Design review of a nanobody against a RelE/ParE family toxin

The starting design was a 126-residue nanobody (VHH) modelled against a type II toxin-antitoxin system RelE/ParE family toxin from an unclassified Reichenbachiella. All structures and binding effects here are model predictions, and experiments might show otherwise.

Target: MALQVNWSPLAQDKRKSILAFWIENNGDHSYSLKFNSLFKEATTQLSKFPYIGRPSDIPGVRIKIVRDYLLFYEDTKFTIEILTIWDSRQDPTNLKIDS

Starting nanobody: QVQLVESGGGLVQAGGSLRLSCAASGNIFIPLNAGWYRQTPGSQRELVATIGPGTRGQAGNTNYVDSVKGRFTISGDNAKNTVYLQMSSLKPEDTAVYYCNLIALDRRTYEEYNYWGQGTQVTVSS

A model of the two together, with the target as the first chain:
Amino acid sequence: MALQVNWSPLAQDKRKSILAFWIENNGDHSYSLKFNSLFKEATTQLSKFPYIGRPSDIPGVRIKIVRDYLLFYEDTKFTIEILTIWDSRQDPTNLKIDS
Amino acid sequence: QVQLVESGGGLVQAGGSLRLSCAASGNIFIPLNAGWYRQTPGSQRELVATIGPGTRGQAGNTNYVDSVKGRFTISGDNAKNTVYLQMSSLKPEDTAVYYCNLIALDRRTYEEYNYWGQGTQVTVSS
């Protein structure tokens, strides 16, 4: 039985930002639509097979790799909780120094 | 919430080694990225090394500024909530205040936080 997939507010914002980036960077919607489909496919797979993501350093939190993006998630008895999306290609020079 | 405490700095002769430690205190969040930065007076804080999220049995992706490649190694110890910078073959130009950085997710509020330590001085004499 498939678990319900819930996206945190942060993960929703990250997904929107990723899709917007590909529209702006490519000048059309093709990669944006492709990544939207990839995220949907990944979360559908997690809903059926919660354990397929790699275990993270934190017990109960797993990582599903989607191309260069890492979906951090946890499962409950009834849900898959998508916590955030982290870009594995993040350039260290783009990290902001603030508090 | 989370406080970062650097340690392990000090005075060392050129060619020597130091290991910096950055311990996170307080309740644990999900770490997304950690790093070491350094700063000399009158300059902007420079990235030294970063380490991304790891998985059980494998370290996360690491990145280094070119000037420290082959000499410095960043690593983590999840059991101690600590990130390390192993510094070897130290040079006078490595003299700086070293700051650790942690970007972490609070899974209860779904918010990301950007934490900085207070810094530890490293001084390399010729």

Numbering is sequential along each chain, not by an antibody scheme. The binder's CDR1 lay across the target's strands, with Leu32 against Phe72, Thr84 and Trp86. CDR2 followed the target loop at Arg54 and Pro55. In CDR3, Arg107 and Glu112 formed salt bridges with the target's Glu74 and Lys14, respectively. Each mutant was made from the best design so far, the incumbent, and compared with it.

Mutant 1. The predicted affinity conferred by glutamate in place of Ile30 and isoleucine in place of Tyr110 roughly equalled that of the incumbent, which was retained. In CDR1, Glu30 gave up the target's Val61 but hydrogen-bonded to Ser56. In CDR3, Ile110 kept the target's Ser8 and Leu83 and added Leu10. Gains and losses may have cancelled.

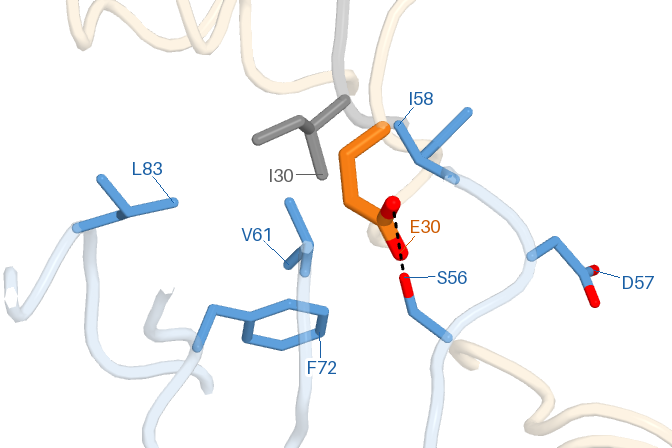
Glutamate in place of Ile30 near the target's Ser56, Ile58 and Val61, with the old side chain gray, the new one orange and target residues blue. Throughout, dashed lines are the polar contacts of just the one model drawn; a bond that most other predictions lack is treated as absent in the text.

Mutant 2. With tyrosine in place of Gln58 and tryptophan in place of Tyr110, predicted target engagement was reduced. No reliable pose emerged. Gln58, in CDR2, had made no lasting contact, whereas Tyr110 had rested on the target's Ser8 and Leu83. The larger rings may have fitted poorly, but neither could be singled out.

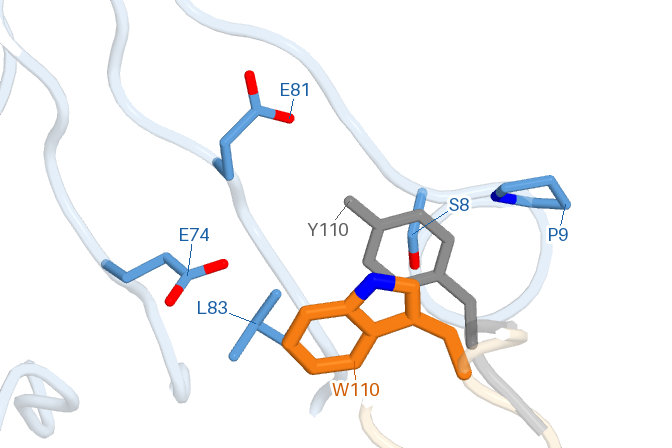
Tryptophan in place of Tyr110, overlaid on the earlier pose near the target's Ser8, Glu81 and Leu83.

Mutant 3. Carrying isoleucine in place of Leu32 and leucine in place of Arg107, the binder formed a weaker predicted interaction than the incumbent. Its placement was uncertain. Leucine could not reproduce the salt bridge to the target's Glu74, and isoleucine, branching nearer the backbone, may have sat less well against Phe72 and Trp86.

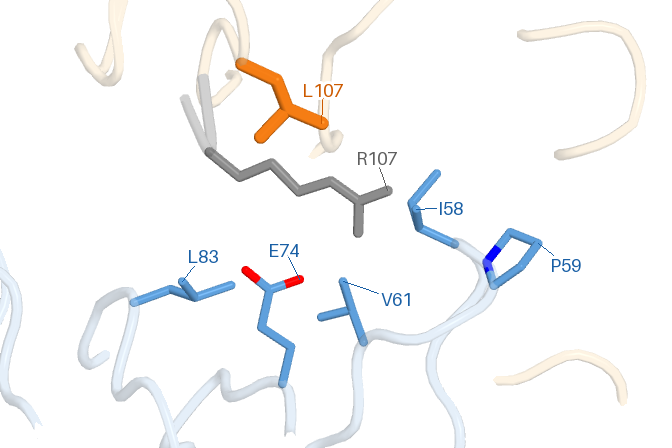
Leucine in place of Arg107, overlaid on the earlier pose near the target's Val61 and Glu74.

Mutant 4. Asparagine in place of Leu105 and leucine in place of Tyr110, both in CDR3, disfavored binding in the model. Both original residues had leaned on the target's Leu83. A polar amide plausibly suited that greasy surface less, though there was no dependable pose to confirm it.

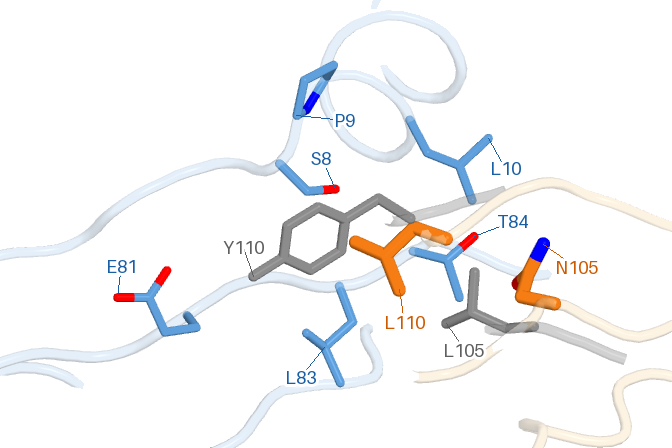
Asparagine in place of Leu105 and leucine in place of Tyr110, with the target's Ser8, Leu83 and Thr84.

Mutant 5. Against the incumbent, valine in place of Thr50 and phenylalanine in place of Ile103 were predicted to leave a poorer binder. The complex could not be modelled with confidence. Thr50, in CDR2, had no regular partner, but Ile103, in CDR3, had touched the target's Trp86, where a rigid ring may have been too bulky.

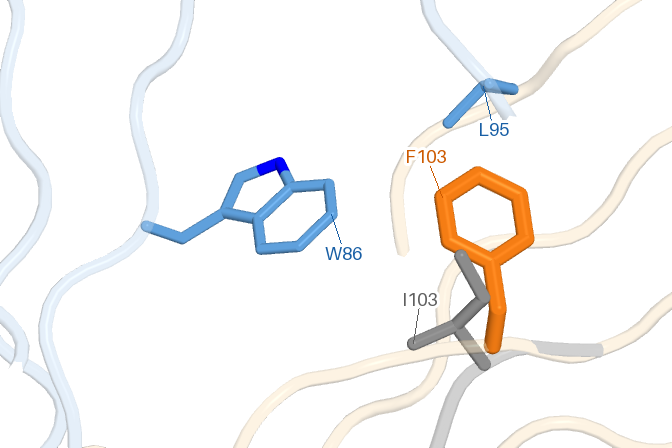
Phenylalanine in place of Ile103, overlaid on the earlier pose near the target's Trp86 and Leu95.

Mutant 6. With glutamine in place of Asn33 and glutamate in place of Gln58, binding was expected to increase, and this mutant became the incumbent. The longer Gln33 in CDR1 kept the target's Trp86 and reached Pro92. Position 58, previously unengaged, now formed a salt bridge with the target's Arg54. Either gain could have offset the binder's Ile30 losing touch with the target's Ile58.

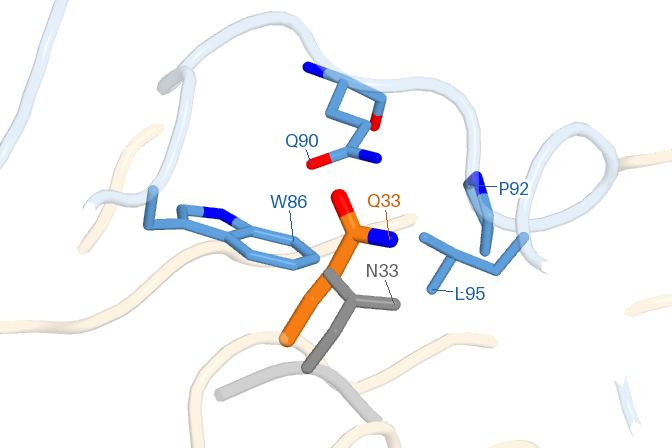
Glutamine in place of Asn33, with the target's Trp86 and Pro92.

Mutant 7. The predicted affinity conferred by leucine in place of Glu58 and asparagine in place of Glu112 trailed the incumbent's by a wide margin. No credible pose remained. The mutations removed the acids paired with the target's Arg54 and Lys14, suggesting that at least one of those salt bridges mattered.

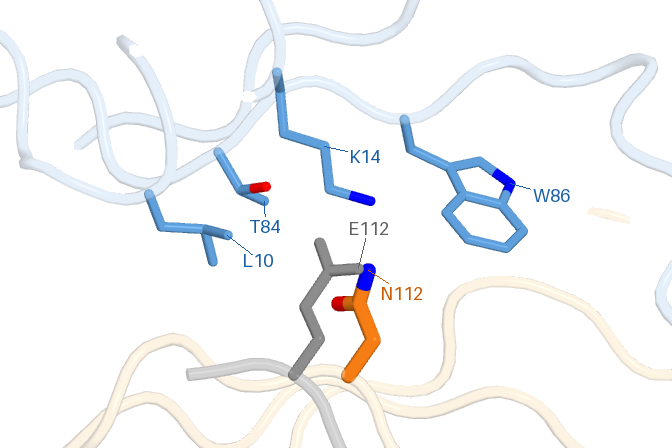
Asparagine in place of Glu112, with the target's Leu10, Lys14 and Thr84.

Mutant 8. With glutamate in place of Leu32 and arginine in place of Gln33, predicted engagement fell sharply. The binder found no settled position. Both original residues had lain against the target's Trp86, and burying charges on that largely nonpolar surface would probably have been costly.

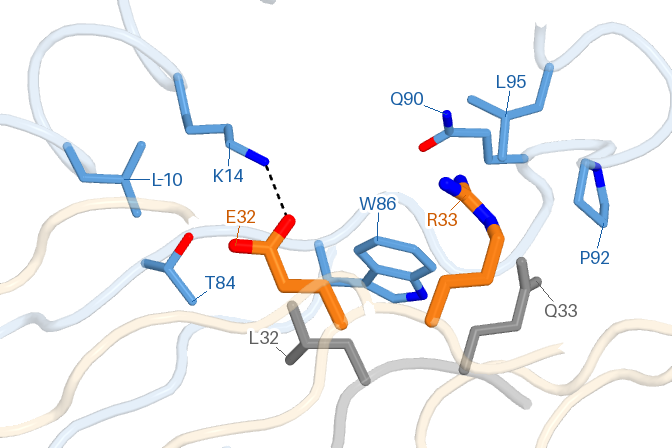
Glutamate in place of Leu32 and arginine in place of Gln33, with the target's Thr84, Trp86 and Pro92.

Mutant 9. Carrying methionine in place of Thr55 and glutamine in place of Glu111, the binder formed a stronger predicted interaction, and both mutations were kept. In CDR2, threonine had reached only the target's Arg54, while the long, flexible methionine extended to the hydrophobic Ile63 and Ile65. The binder's Leu32 also gained a backbone hydrogen bond to the target's Trp86. Position 111 made no persistent contact in either form, though its lost charge may have contributed.

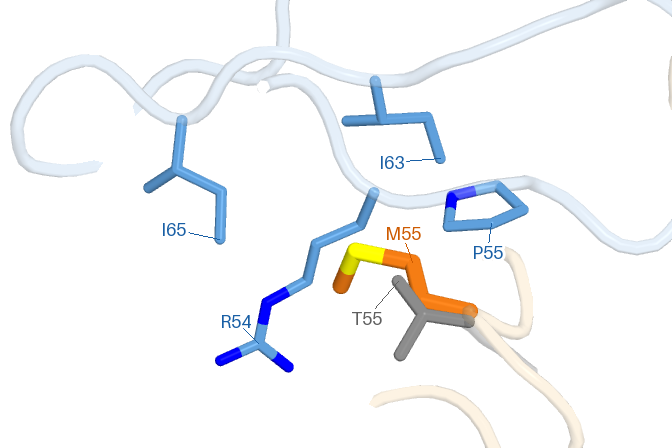
Methionine in place of Thr55, with the target's Arg54, Ile63 and Ile65.

Mutant 10. Proline in place of Leu32 and tyrosine in place of Gly54 strongly disfavored modelled binding. The pose was unresolved. Proline lacks both leucine's reach and a backbone NH, so it may have disrupted the fit at the target's Trp86. Gly54, in CDR2, had only grazed the target near Asp57, where tyrosine may have lacked room.

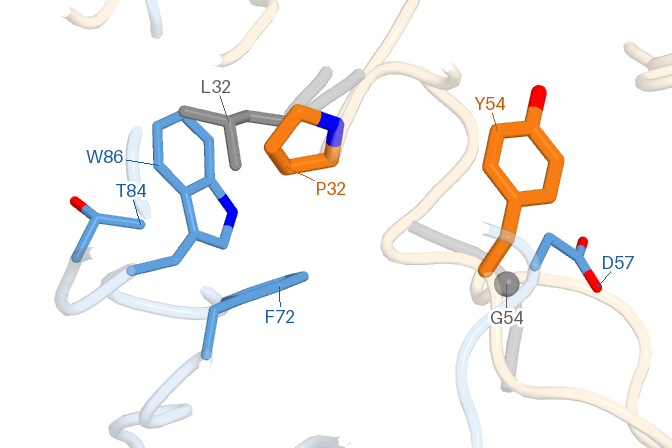
Proline in place of Leu32 and tyrosine in place of Gly54, with the target's Asp57, Phe72 and Trp86.

Mutant 11. Against the incumbent, alanine in place of Pro53 and threonine in place of Gly54 were predicted to leave binding essentially unchanged, and were not adopted. Proline's packing against the target's Leu70, Phe72 and Trp86 was largely lost, and threonine only brushed the target. The binder shifted, however, and its Gln33 hydrogen-bonded to the target's Trp86 and Gln90 backbone, perhaps compensating.

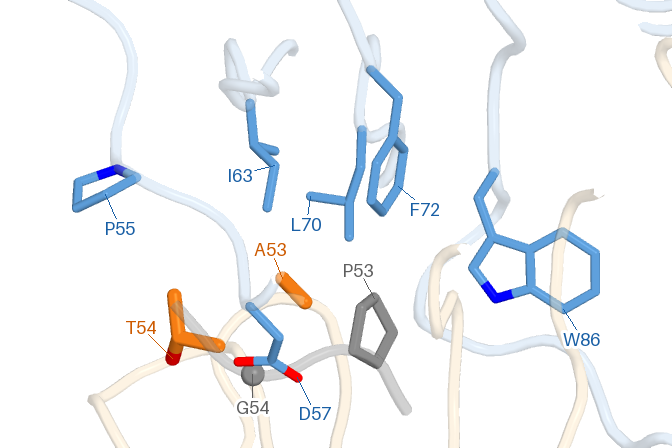
Alanine in place of Pro53 and threonine in place of Gly54, with the target's Asp57, Leu70 and Phe72.

Mutant 12. With tryptophan in place of Met55 and valine in place of Gly57, binding was expected to decrease. Neither new CDR2 side chain held on to the target. Methionine's contacts with the target's Arg54, Ile63 and Ile65 vanished, as did the backbone hydrogen bond from the binder's Arg56 to the target's Pro55. The bulky indole or the loss of glycine's flexibility may have displaced the loop.

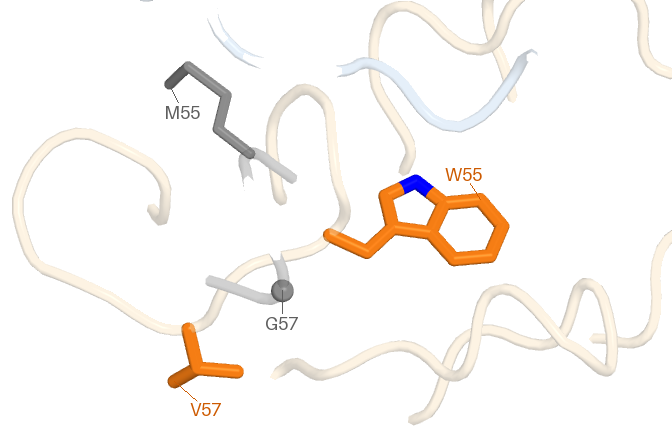
Tryptophan in place of Met55 and valine in place of Gly57, with the old binder overlaid on the new pose and no target residue within drawing range.

Mutant 13. The predicted affinity conferred by serine in place of Gly54 and glycine in place of Leu105 trailed the incumbent's. Serine gained a hydrogen bond to the target's Asp57. However, the target's Thr84 lost both its packing against position 105 and its hydrogen bond with the binder's Glu112, which may have outweighed that gain.

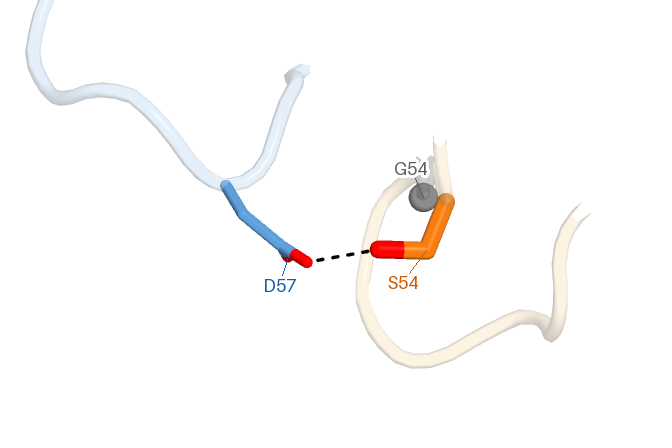
Serine in place of Gly54, with the target's Asp57.

Mutant 14. With leucine in place of Ile30 and valine in place of Arg107, predicted engagement was reduced. The binder moved, Leu30 missed the target's Val61, and the short, neutral Val107 only skimmed the surface. As in mutant 3, the salt bridge to the target's Glu74 was forfeited, a likely part of the cost.

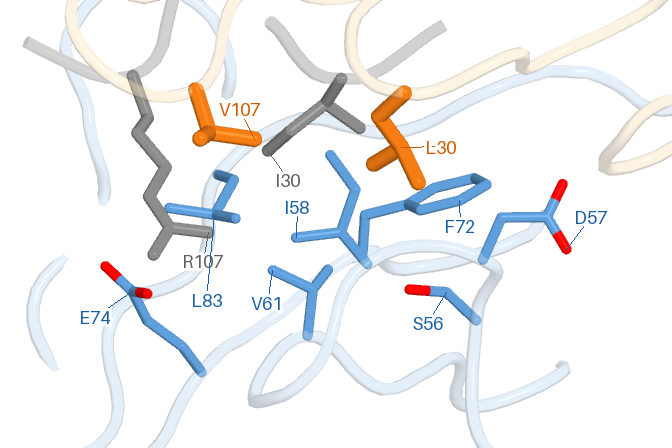
Leucine in place of Ile30 and valine in place of Arg107, with the target's Val61, Phe72 and Glu74.

Mutant 15. Carrying proline in place of Phe29 and glycine in place of Gln33, the binder formed a weaker predicted interaction. Phe29 had been marginal to the interface, but Gly33 kept little of glutamine's contact with the target's Trp86. The binder's Ile30 also left the target's Val61 and Phe72. New contacts near the target's Asp91 apparently did not repay this loosening of CDR1.

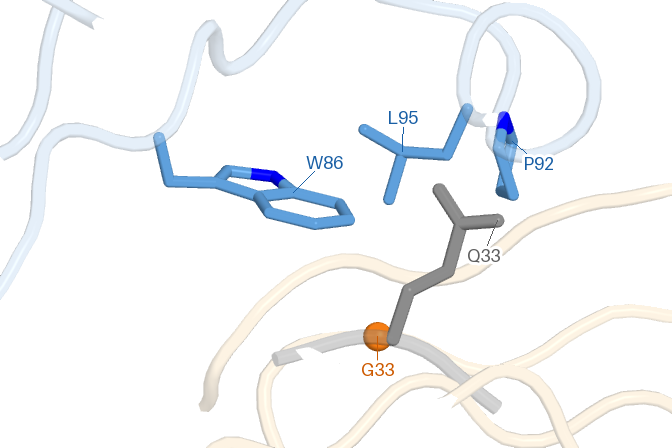
Glycine in place of Gln33, with the target's Trp86 and Pro92.

Mutant 16. Valine in place of Ile30 and glutamate in place of Arg107 heavily disfavored binding in the model. No trustworthy pose was obtained. Valine offered the target's Ile58, Val61 and Phe72 less surface, and the charge reversal would have set an acid against the target's Glu74. Repulsion could explain why this mutant fared worse than those with a neutral residue at 107.

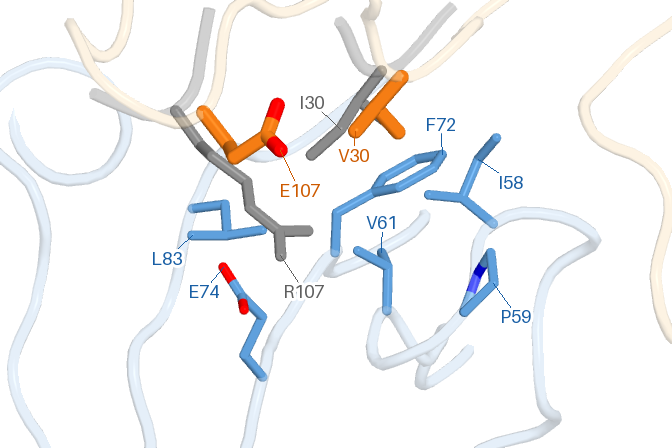
Valine in place of Ile30 and glutamate in place of Arg107, with the target's Ile58, Val61 and Glu74.

Mutant 17. Against the incumbent, tyrosine in place of Ile30 and valine in place of Ile103 were predicted to leave a poorer binder. In a shifted pose, Tyr30 traded the target's Val61 for Ser56, while Val103 added the target's Pro92 and Leu95 to Trp86. The binder's Pro31 and Leu47 lost their packing. These mixed changes did not clearly explain the decline.

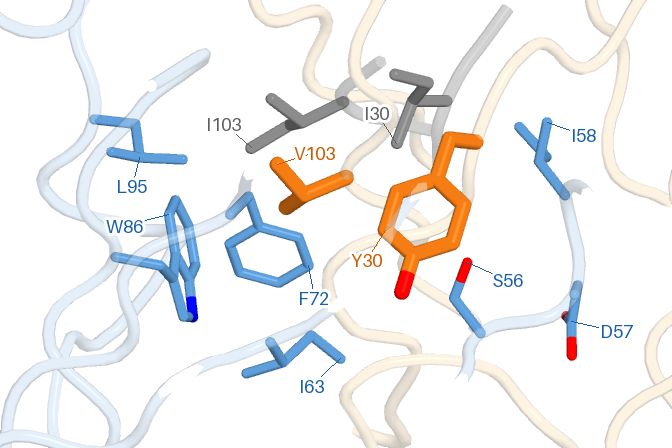
Tyrosine in place of Ile30 and valine in place of Ile103, with the target's Ser56, Phe72, Trp86 and Leu95.

Mutant 18. With lysine in place of Arg56 and isoleucine in place of Ala104, binding was expected to increase, making this the new incumbent. Lys56 preserved arginine's packing and backbone hydrogen bond with the target's Pro55, and Ile104 in CDR3, like alanine, had no steady partner. The binder's Glu112 gained contact with the target's Trp86, while its Leu32 lost the backbone hydrogen bond there. The contacts left the improvement largely unexplained.

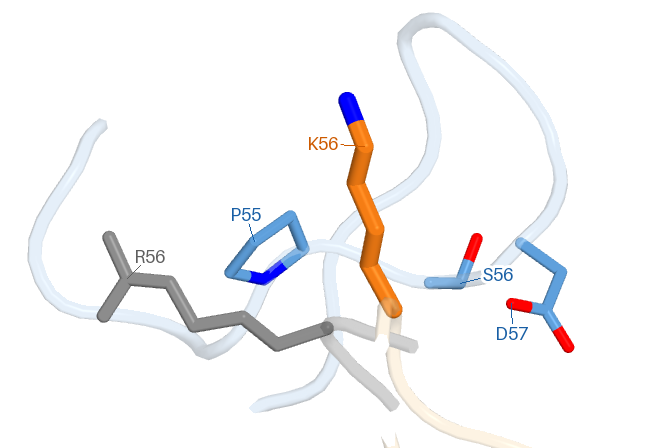
Lysine in place of Arg56, with the target's Pro55, Ser56 and Asp57.

Mutant 19. The predicted affinity conferred by alanine in place of Gly54 and arginine in place of Tyr110 exceeded the incumbent's, and both were adopted. Ala54 made only glancing contact. Arg110 gave up the target's Ser8 but kept Leu83 and formed salt bridges with Glu74 and Glu81, which no uncharged residue tried there could do. The binder's Arg107 also gained a hydrogen bond to the target's Pro59 backbone. Charge pairing was the likeliest explanation, though it was not tested alone.

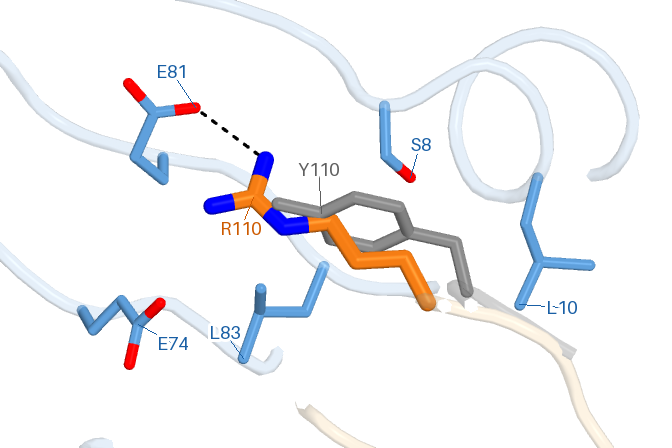
Arginine in place of Tyr110, with the target's Glu74, Glu81 and Leu83.

Mutant 19 was the best design overall, combining the mutations of mutants 6, 9, 18 and 19. It was predicted to bind far better than the starting design, with moderate confidence in the modelled interface.

Final nanobody: QVQLVESGGGLVQAGGSLRLSCAASGNIFIPLQAGWYRQTPGSQRELVATIGPAMKGEAGNTNYVDSVKGRFTISGDNAKNTVYLQMSSLKPEDTAVYYCNLIILDRRTRQEYNYWGQGTQVTVSS

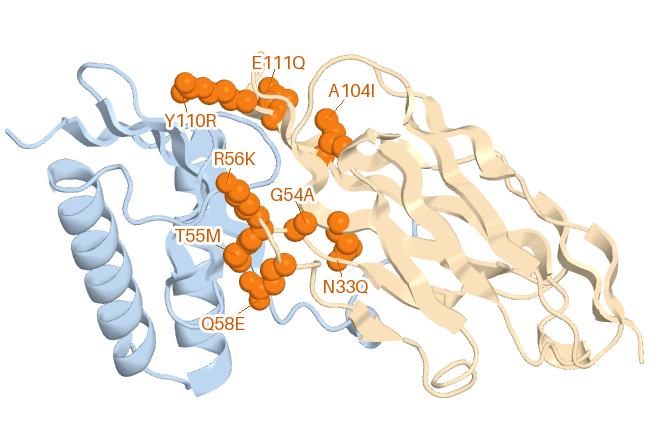
The final complex, with the target pale blue, the binder pale orange and side chains that differ from the start as orange spheres.

The predictions favored a hydrophobic center flanked by matched charges, although paired mutations left individual contributions uncertain. The binder's Ile30, Leu32, Pro53, Ile103 and Leu105 covered the target's Ile58, Phe72, Leu83 and Trp86, with Gln33 alongside and the flexible Met55 reaching Ile63 and Ile65. Around them, the favored residues were acids at binder positions 58 and 112, facing the target's Arg54 and Lys14, and arginines at 107 and 110, facing its Glu74 and, for 110, Glu81. Positions 30 and 53 accepted substitutes in some pairings, without predicted gain. The predictions argued against charge or proline at 32, glycine at 33, a polar or absent side chain at 105, large rings at 54, 55 or 103, and removing or reversing the salt-bridging charges.